# Editing a minibinder against TraF

Our target is the conjugative transfer signal peptidase TraF.

Target sequence: MTRFGYVMVTSFSVMGIAIASFIPTPLHLVWNASASVPIGLYDLAPPHHLEVGDLVAVMPDKPLADFVVERGYIGRDVPLIKHVMGLPGQQVCRTGTAVTVDAVLLGDALARDRRGRELPVWQGCRRIADGQVFLMNPDVPDSLDSRYFGPIPARTVIGRATPIYTDEGGDGHFVWHAATR

Starting binder: NEEEKEKLKEELLEFHIVTNIRLFVKVRYAAQRGDKEERFKIITYAILLNLAFLIVMEIIEKLQ

Predicted starting complex, target first:
Amino acid sequence: MTRFGYVMVTSFSVMGIAIASFIPTPLHLVWNASASVPIGLYDLAPPHHLEVGDLVAVMPDKPLADFVVERGYIGRDVPLIKHVMGLPGQQVCRTGTAVTVDAVLLGDALARDRRGRELPVWQGCRRIADGQVFLMNPDVPDSLDSRYFGPIPARTVIGRATPIYTDEGGDGHFVWHAATR
Amino acid sequence: NEEEKEKLKEELLEFHIVTNIRLFVKVRYAAQRGDKEERFKIITYAILLNLAFLIVMEIIEKLQ
């Protein structure tokens, strides 16, 4: 890339950021900084008709939000991005550390976080009520999700997330418009 | 050498693009909140970051 190319990229970046500061349109973009899904930029669509497997962004209610911010898991007003793994009418169980939805094992809960602090524990089975969802990233053993908090209110889901510019390999190489995992 | 120099420039450009996208998202959050002080801080940081990038790329271009 030439010097002219670098000047153009930097000029458009600064102009874009400045213009974005004055535009009154709603935000439908979110930056994911958590390794539980690929790090990067996601687009949010309205969260209608959620299905198991959908990737969603969540802005938790105050008790949960305070917990995650106080422990330093995420910054204030930063959404969580997790997969929908349970919907109303399904039965979620935690037996010891094992977490299941409709008797299908999704994964295990950890007793402590990376800093040795205890994580919340719930036990037994419950049916997901209307207006609730169960969110979990099963492929990430240390993901902070419903395996510790149980089902959460569906109204806290702010959008269905799709990748725009994400680090799919975890190696600092970002790609455009990867398939939703 | 030229191969290493080009690889370094590509890596720095990719990192720089990611950083500007993160600033773009941050300024939108600040605008949504009506936080005028934070918006100004982010714009100022973006200007300084992009000027520093141009300087760093020029320095790398002049390396042997």

Every structure and binding outcome here is computed, and none has been measured.

## L13V and F53Y

We begin with L13V and F53Y, taking the starting design as our reference. Of the two, reference and mutant, neither is predicted to be the better binder.

On the binder's first helix, the shorter Val13 lets go of target Met1. On its second, Tyr53 keeps target Thr10 but loses target Tyr6. These contacts seem dispensable here, and the reference stays.

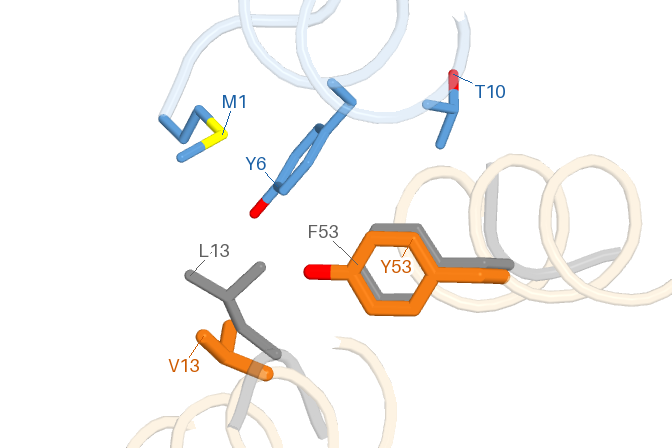
L13V and F53Y near target Met1, Tyr6 and Thr10, with old side chains in gray, new ones in orange and target residues in blue. Each close-up shows one of several predicted models, with close polar atoms joined by dashes; the description keeps to bonds found in a majority of the models.

## V27G and R28Q

Relative to the reference, V27G and R28Q make the predicted interaction stronger.

Both sit on the first helix. Gly27 gives up most of valine's packing against target Ile17, Ala20 and Ser21. Arg28 hydrogen-bonds to the target backbone at Ala20, Ile23 and Thr25, whereas the shorter, neutral Gln28 bonds only to Thr25. Meanwhile, binder Gln32 reaches that threonine's backbone, and binder Val25 meets target Val30. Perhaps smaller side chains let the helix settle differently, though we cannot credit either edit alone. This mutant becomes the reference.

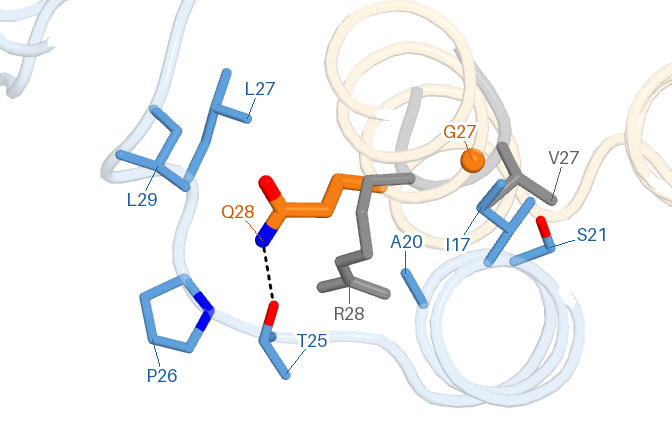
V27G and R28Q with target Ile17, Ala20, Ser21, Thr25 and Leu27.

## H16N and G27V

Here H16N and G27V keep predicted binding steady.

Binder position 16 only grazes the target with either side chain. Val27 recovers its packing on target Ile17, Ala20 and Ser21, but binder Gln32 loses its hydrogen bond and binder Ile17 leaves target Tyr165. Gains and losses may cancel, and we keep the reference.

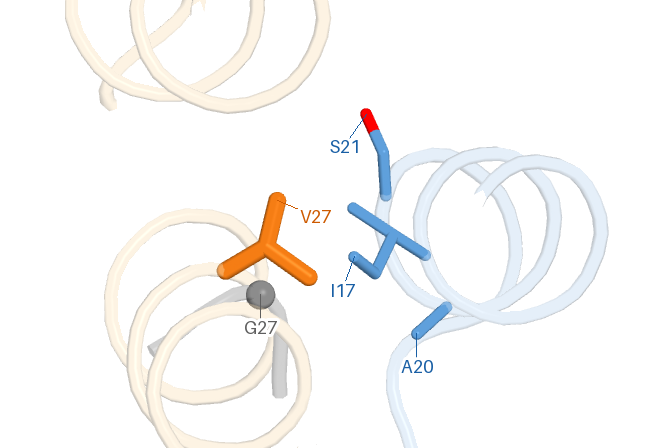
G27V beside target Ile17, Ala20 and Ser21.

## R22F and R39K

Bearing R22F and R39K, the binder is predicted to hold the target less strongly.

Binder Phe22 lies against target Trp31, as the arginine does. On the second helix, Lys39 still touches target Ser21 and Phe22 but lacks arginine's hydrogen bond to the Ser21 backbone. A salt bridge from binder Arg33 to target Asp77 also disappears. Together these polar losses could explain the decline, and neither edit goes forward.

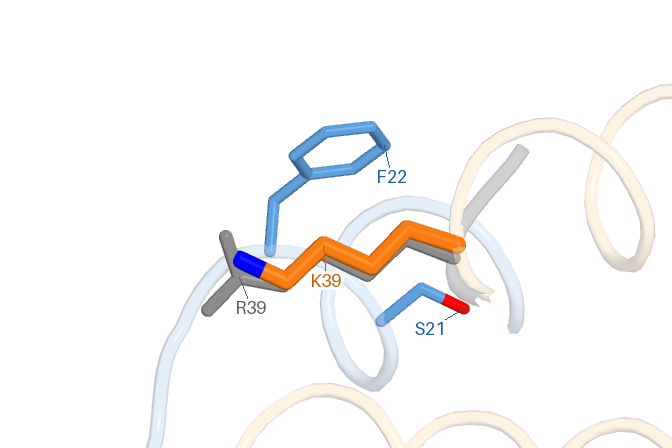
R39K beside target Ser21 and Phe22.

## K9P and L54V

Between the reference and the mutant carrying K9P and L54V, the better predicted binder is the reference.

Binder Lys9 only brushes target Tyr6, so there is little contact to lose, but proline lacks a backbone amide hydrogen and may disturb the first helix. On the second helix, shortening Leu54 to valine keeps target Tyr6 and Thr10 while losing Val7. Either change could be responsible, and both are dropped.

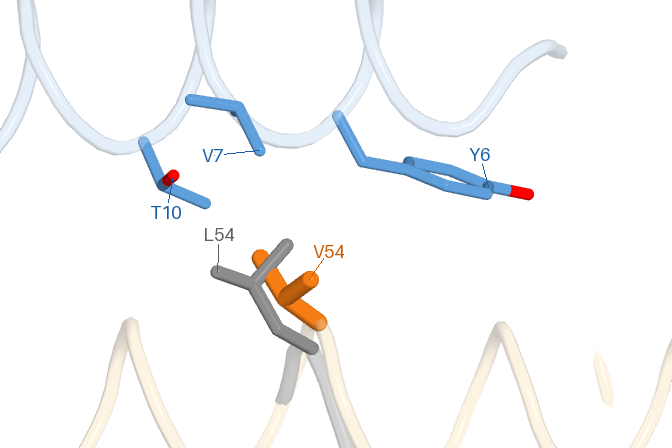
L54V with target Tyr6, Val7 and Thr10.

## E10D and G27A

Compared with the reference, E10D and G27A make the modelled interaction neither stronger nor weaker.

Neither acid at binder position 10 has a lasting target contact. The methyl group of Ala27 reaches target Ile17, Ala20 and Ser21, so again we fill this space without a net gain. Binder Arg39 loses its backbone hydrogen bond to target Ser21, suggesting that this bond alone is not essential. The reference is unchanged.

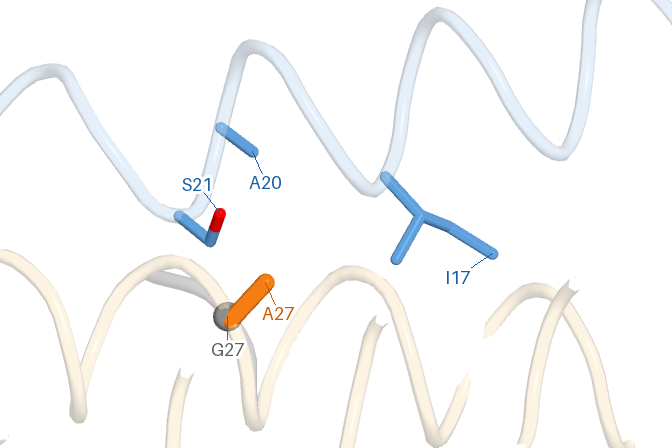
G27A with target Ile17, Ala20 and Ser21.

## I42V and A46F

Here I42V and A46F lower predicted binding sharply.

In the reference, both second-helix positions face target Ile17, with Ala46 resting against it and Ile42 just skimming it. The mutant cannot be placed reliably on the target, so we have no new contacts to read. A phenyl ring may simply not fit where a methyl group does, but that is an inference, and the edits are not separated. We discard both.

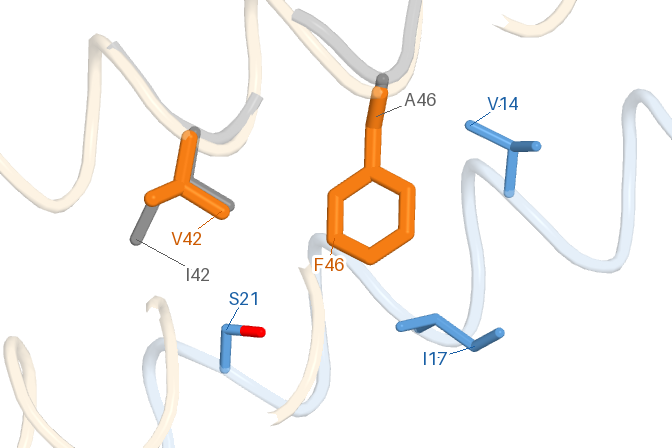
I42V and A46F with target Val14, Ile17 and Ser21.

## I21L and I43T

With I21L and I43T, the binder is expected to bind with unchanged strength.

Binder Leu21 remains hydrophobic and keeps target Leu41 and Tyr165, though its different branching misses Trp31. The smaller, polar Thr43 loosens isoleucine's hold on target Ala18, Ser21 and Phe22. Binder Gln28 and Gln32 lose their bonds to target Thr25, while new packing on target Leu27 and Phe174 may compensate. We stay with the reference.

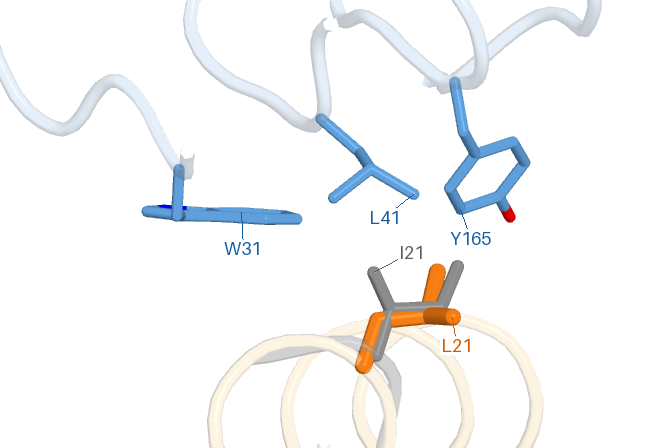
I21L among target Trp31, Leu41 and Tyr165.

## L23A and F53W

Now take L23A with F53W. Of mutant and reference, neither comes out ahead in predicted binding.

Binder Ala23 still reaches target Ile17 despite its size. The broad ring of Trp53 adds target Val9 to Tyr6 and Thr10, and binder Glu61 gains a hydrogen bond to that tyrosine. However, binder Leu54 loses target Thr10. The extra aromatic surface brings no evident net benefit in this pair, and we keep neither edit.

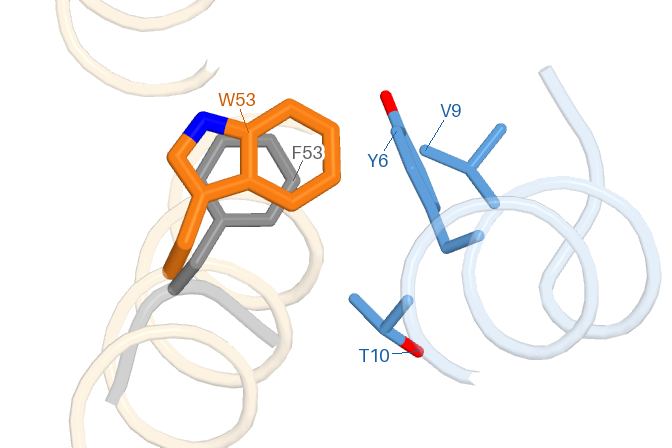
F53W with target Tyr6, Val9 and Thr10.

## V18I and G27V

Relative to the reference, V18I and G27V leave the computed interaction about as strong.

Binder Ile18 meets the same target aromatics as valine, Trp31 and Phe174, so the extra carbon appears tolerated. Val27 repeats its earlier trade: local packing returns, while the binder loses Ile17's contact with target Tyr165 and Gln32's bond to target Thr25. The reference stands.

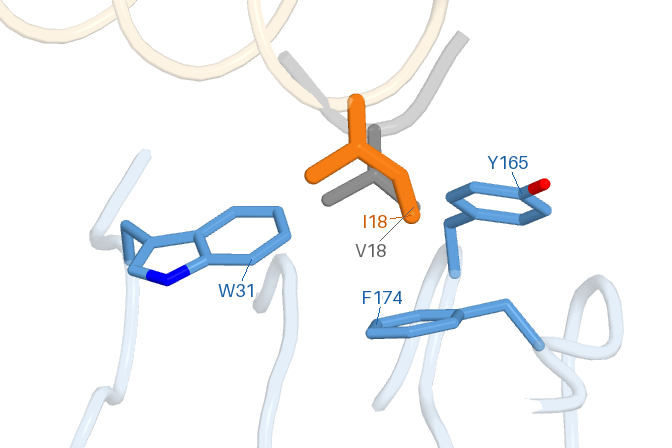
V18I with target Trp31, Tyr165 and Phe174.

## K9R and I42R

Here K9R and I42R reduce predicted binding.

Both arginines stay at the fringe, like the residues they replace: binder Arg9 by target Tyr6, and binder Arg42 by target Ile17 and Ser21. Binder Gln28 loses its bond to target Thr25, but the mutant with I21L and I43T tolerates that same loss. The contacts offer no clear explanation, and we leave both edits behind.

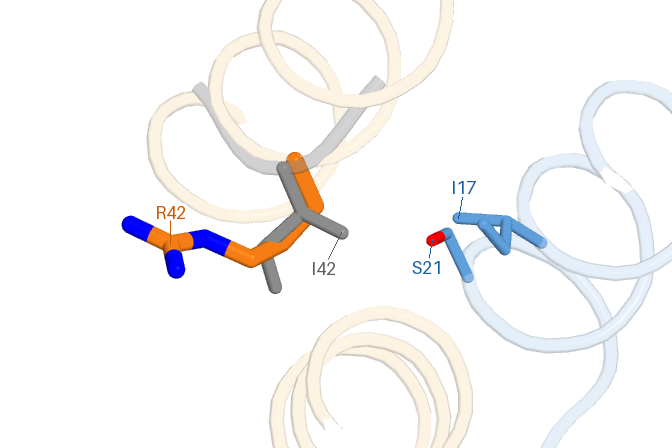
I42R near target Ile17 and Ser21.

## V25F and Q32L

Carrying V25F and Q32L, the binder is predicted to bind far less strongly.

On the first helix, Val25 touches only target Val30, whereas Phe25 also spreads over target Leu29, Trp31 and Leu41. Leu32 trades glutamine's hydrogen bond for packing on target Pro24 and Leu27. Farther back along the helix, binder Glu14 and Val18 lose their respective hydrogen bond and packing with target Phe174, and binder Ile17 leaves target Tyr165. The added bulk may lever the helix away from that aromatic patch, so local gains can mislead us. We keep the reference.

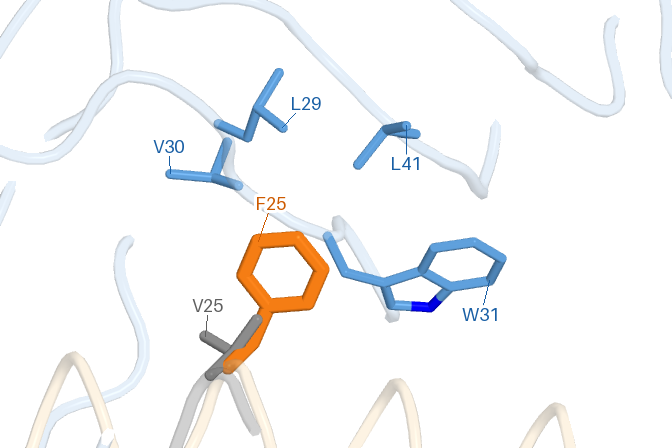
V25F with target Leu29, Val30, Trp31 and Leu41.

## A31N and L49F

Of the reference and the mutant with A31N and L49F, the better predicted binder is the mutant.

Near the end of the first helix, Ala31 simply rests on target Ser21. Asn31 keeps that contact, adds target Phe22 and hydrogen-bonds to the target backbone at Ala20 and Ile23. A target helix ends here, leaving backbone groups available to a small amide. Binder Gln28 also gains a bond to the backbone of target Leu27.

Binder position 49 has no steady target contact before or after. Asn31 is therefore the likelier contributor, although no mutant isolates it. Both edits enter the reference.

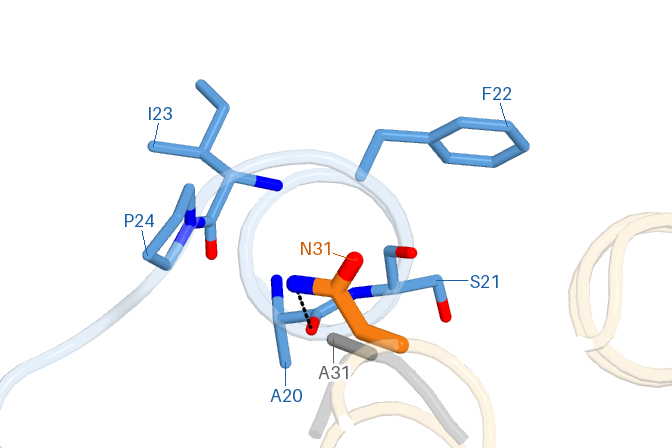
A31N with target Ala20, Ser21, Phe22, Ile23 and Pro24.

## R22N and L54F

Against this reference, R22N and L54F make the predicted interaction weaker.

Binder Asn22 still touches target Trp31, though it offers the ring less surface than arginine and no positive charge. Phe54 keeps target Tyr6 and Val7 but exchanges Thr10 for Arg3, and binder His16 also leaves target Thr10. A poorer fit at either site is plausible, and neither edit is retained.

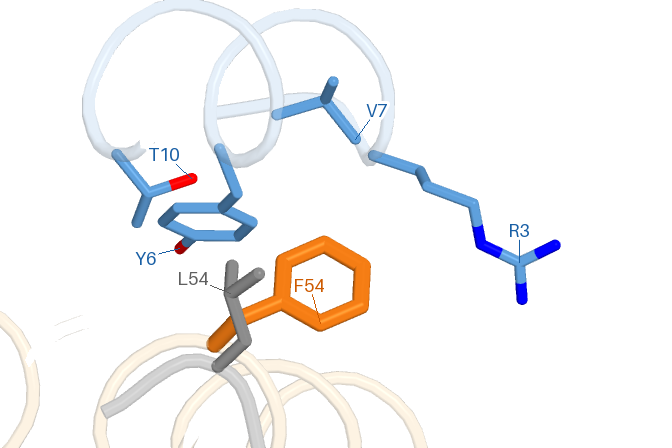
L54F with target Arg3, Tyr6, Val7 and Thr10.

## K36L and I43V

Bearing K36L and I43V, the binder has about the same predicted affinity.

On the second helix, Leu36 just reaches target Phe22, where lysine makes no lasting contact. The shorter Val43 keeps target Ala18 and Phe22 but gives up Ile17 and Ser21. Binder Arg39 regains its bond to the target Ser21 backbone, while binder Tyr29 loses one to the target Leu29 backbone. These changes may balance, and the reference stays.

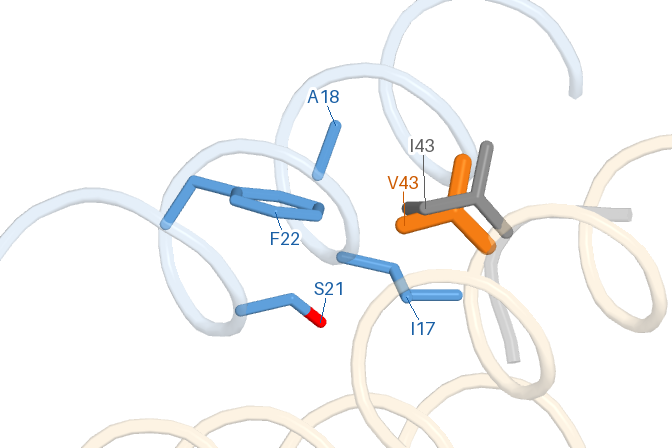
I43V with target Ile17, Ala18, Ser21 and Phe22.

## V27G, R28Q, A31N and L49F together

Our best design carries these four edits and is predicted to bind far better than the starting binder.

Its sequence is: NEEEKEKLKEELLEFHIVTNIRLFVKGQYANQRGDKEERFKIITYAILFNLAFLIVMEIIEKLQ

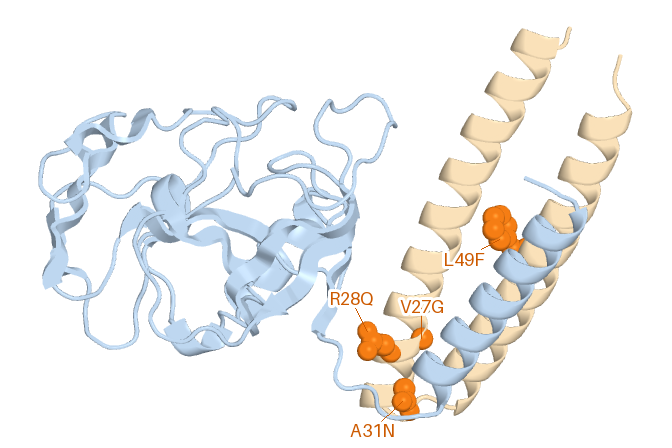
The whole final complex, with the target in pale blue, the binder in pale orange and side chains that differ from the start as orange spheres.

So what does TraF want? On the binder's first helix, the predictions favor medium-sized hydrophobic residues at 17, 18 and 21 against the target patch of Trp31, Leu41, Tyr165 and Phe174, with binder Glu14 bonding to the backbone there. Binder Phe24 covers target Gly16, Ile17 and Ala20. The favored design also places neutral amides at 28 and 31, which hydrogen-bond where the target helix gives way to a loop.

On the second helix, the predictions favor keeping small Ala46 against target Ile17, Leu54 against target Tyr6, Val7 and Thr10, and acidic Glu58 opposite target Arg3. Binder positions 27, 43 and 53 look more forgiving, accepting small, beta-branched and aromatic side chains respectively.

The predictions caution against bulky rings at binder positions 25 and 46, proline within the first helix, and replacing binder Lys9, Arg22, Ile42 or Leu54, though each warning rests on paired edits. Overall, they favor side chains that fit locally while leaving both helices seated on the target.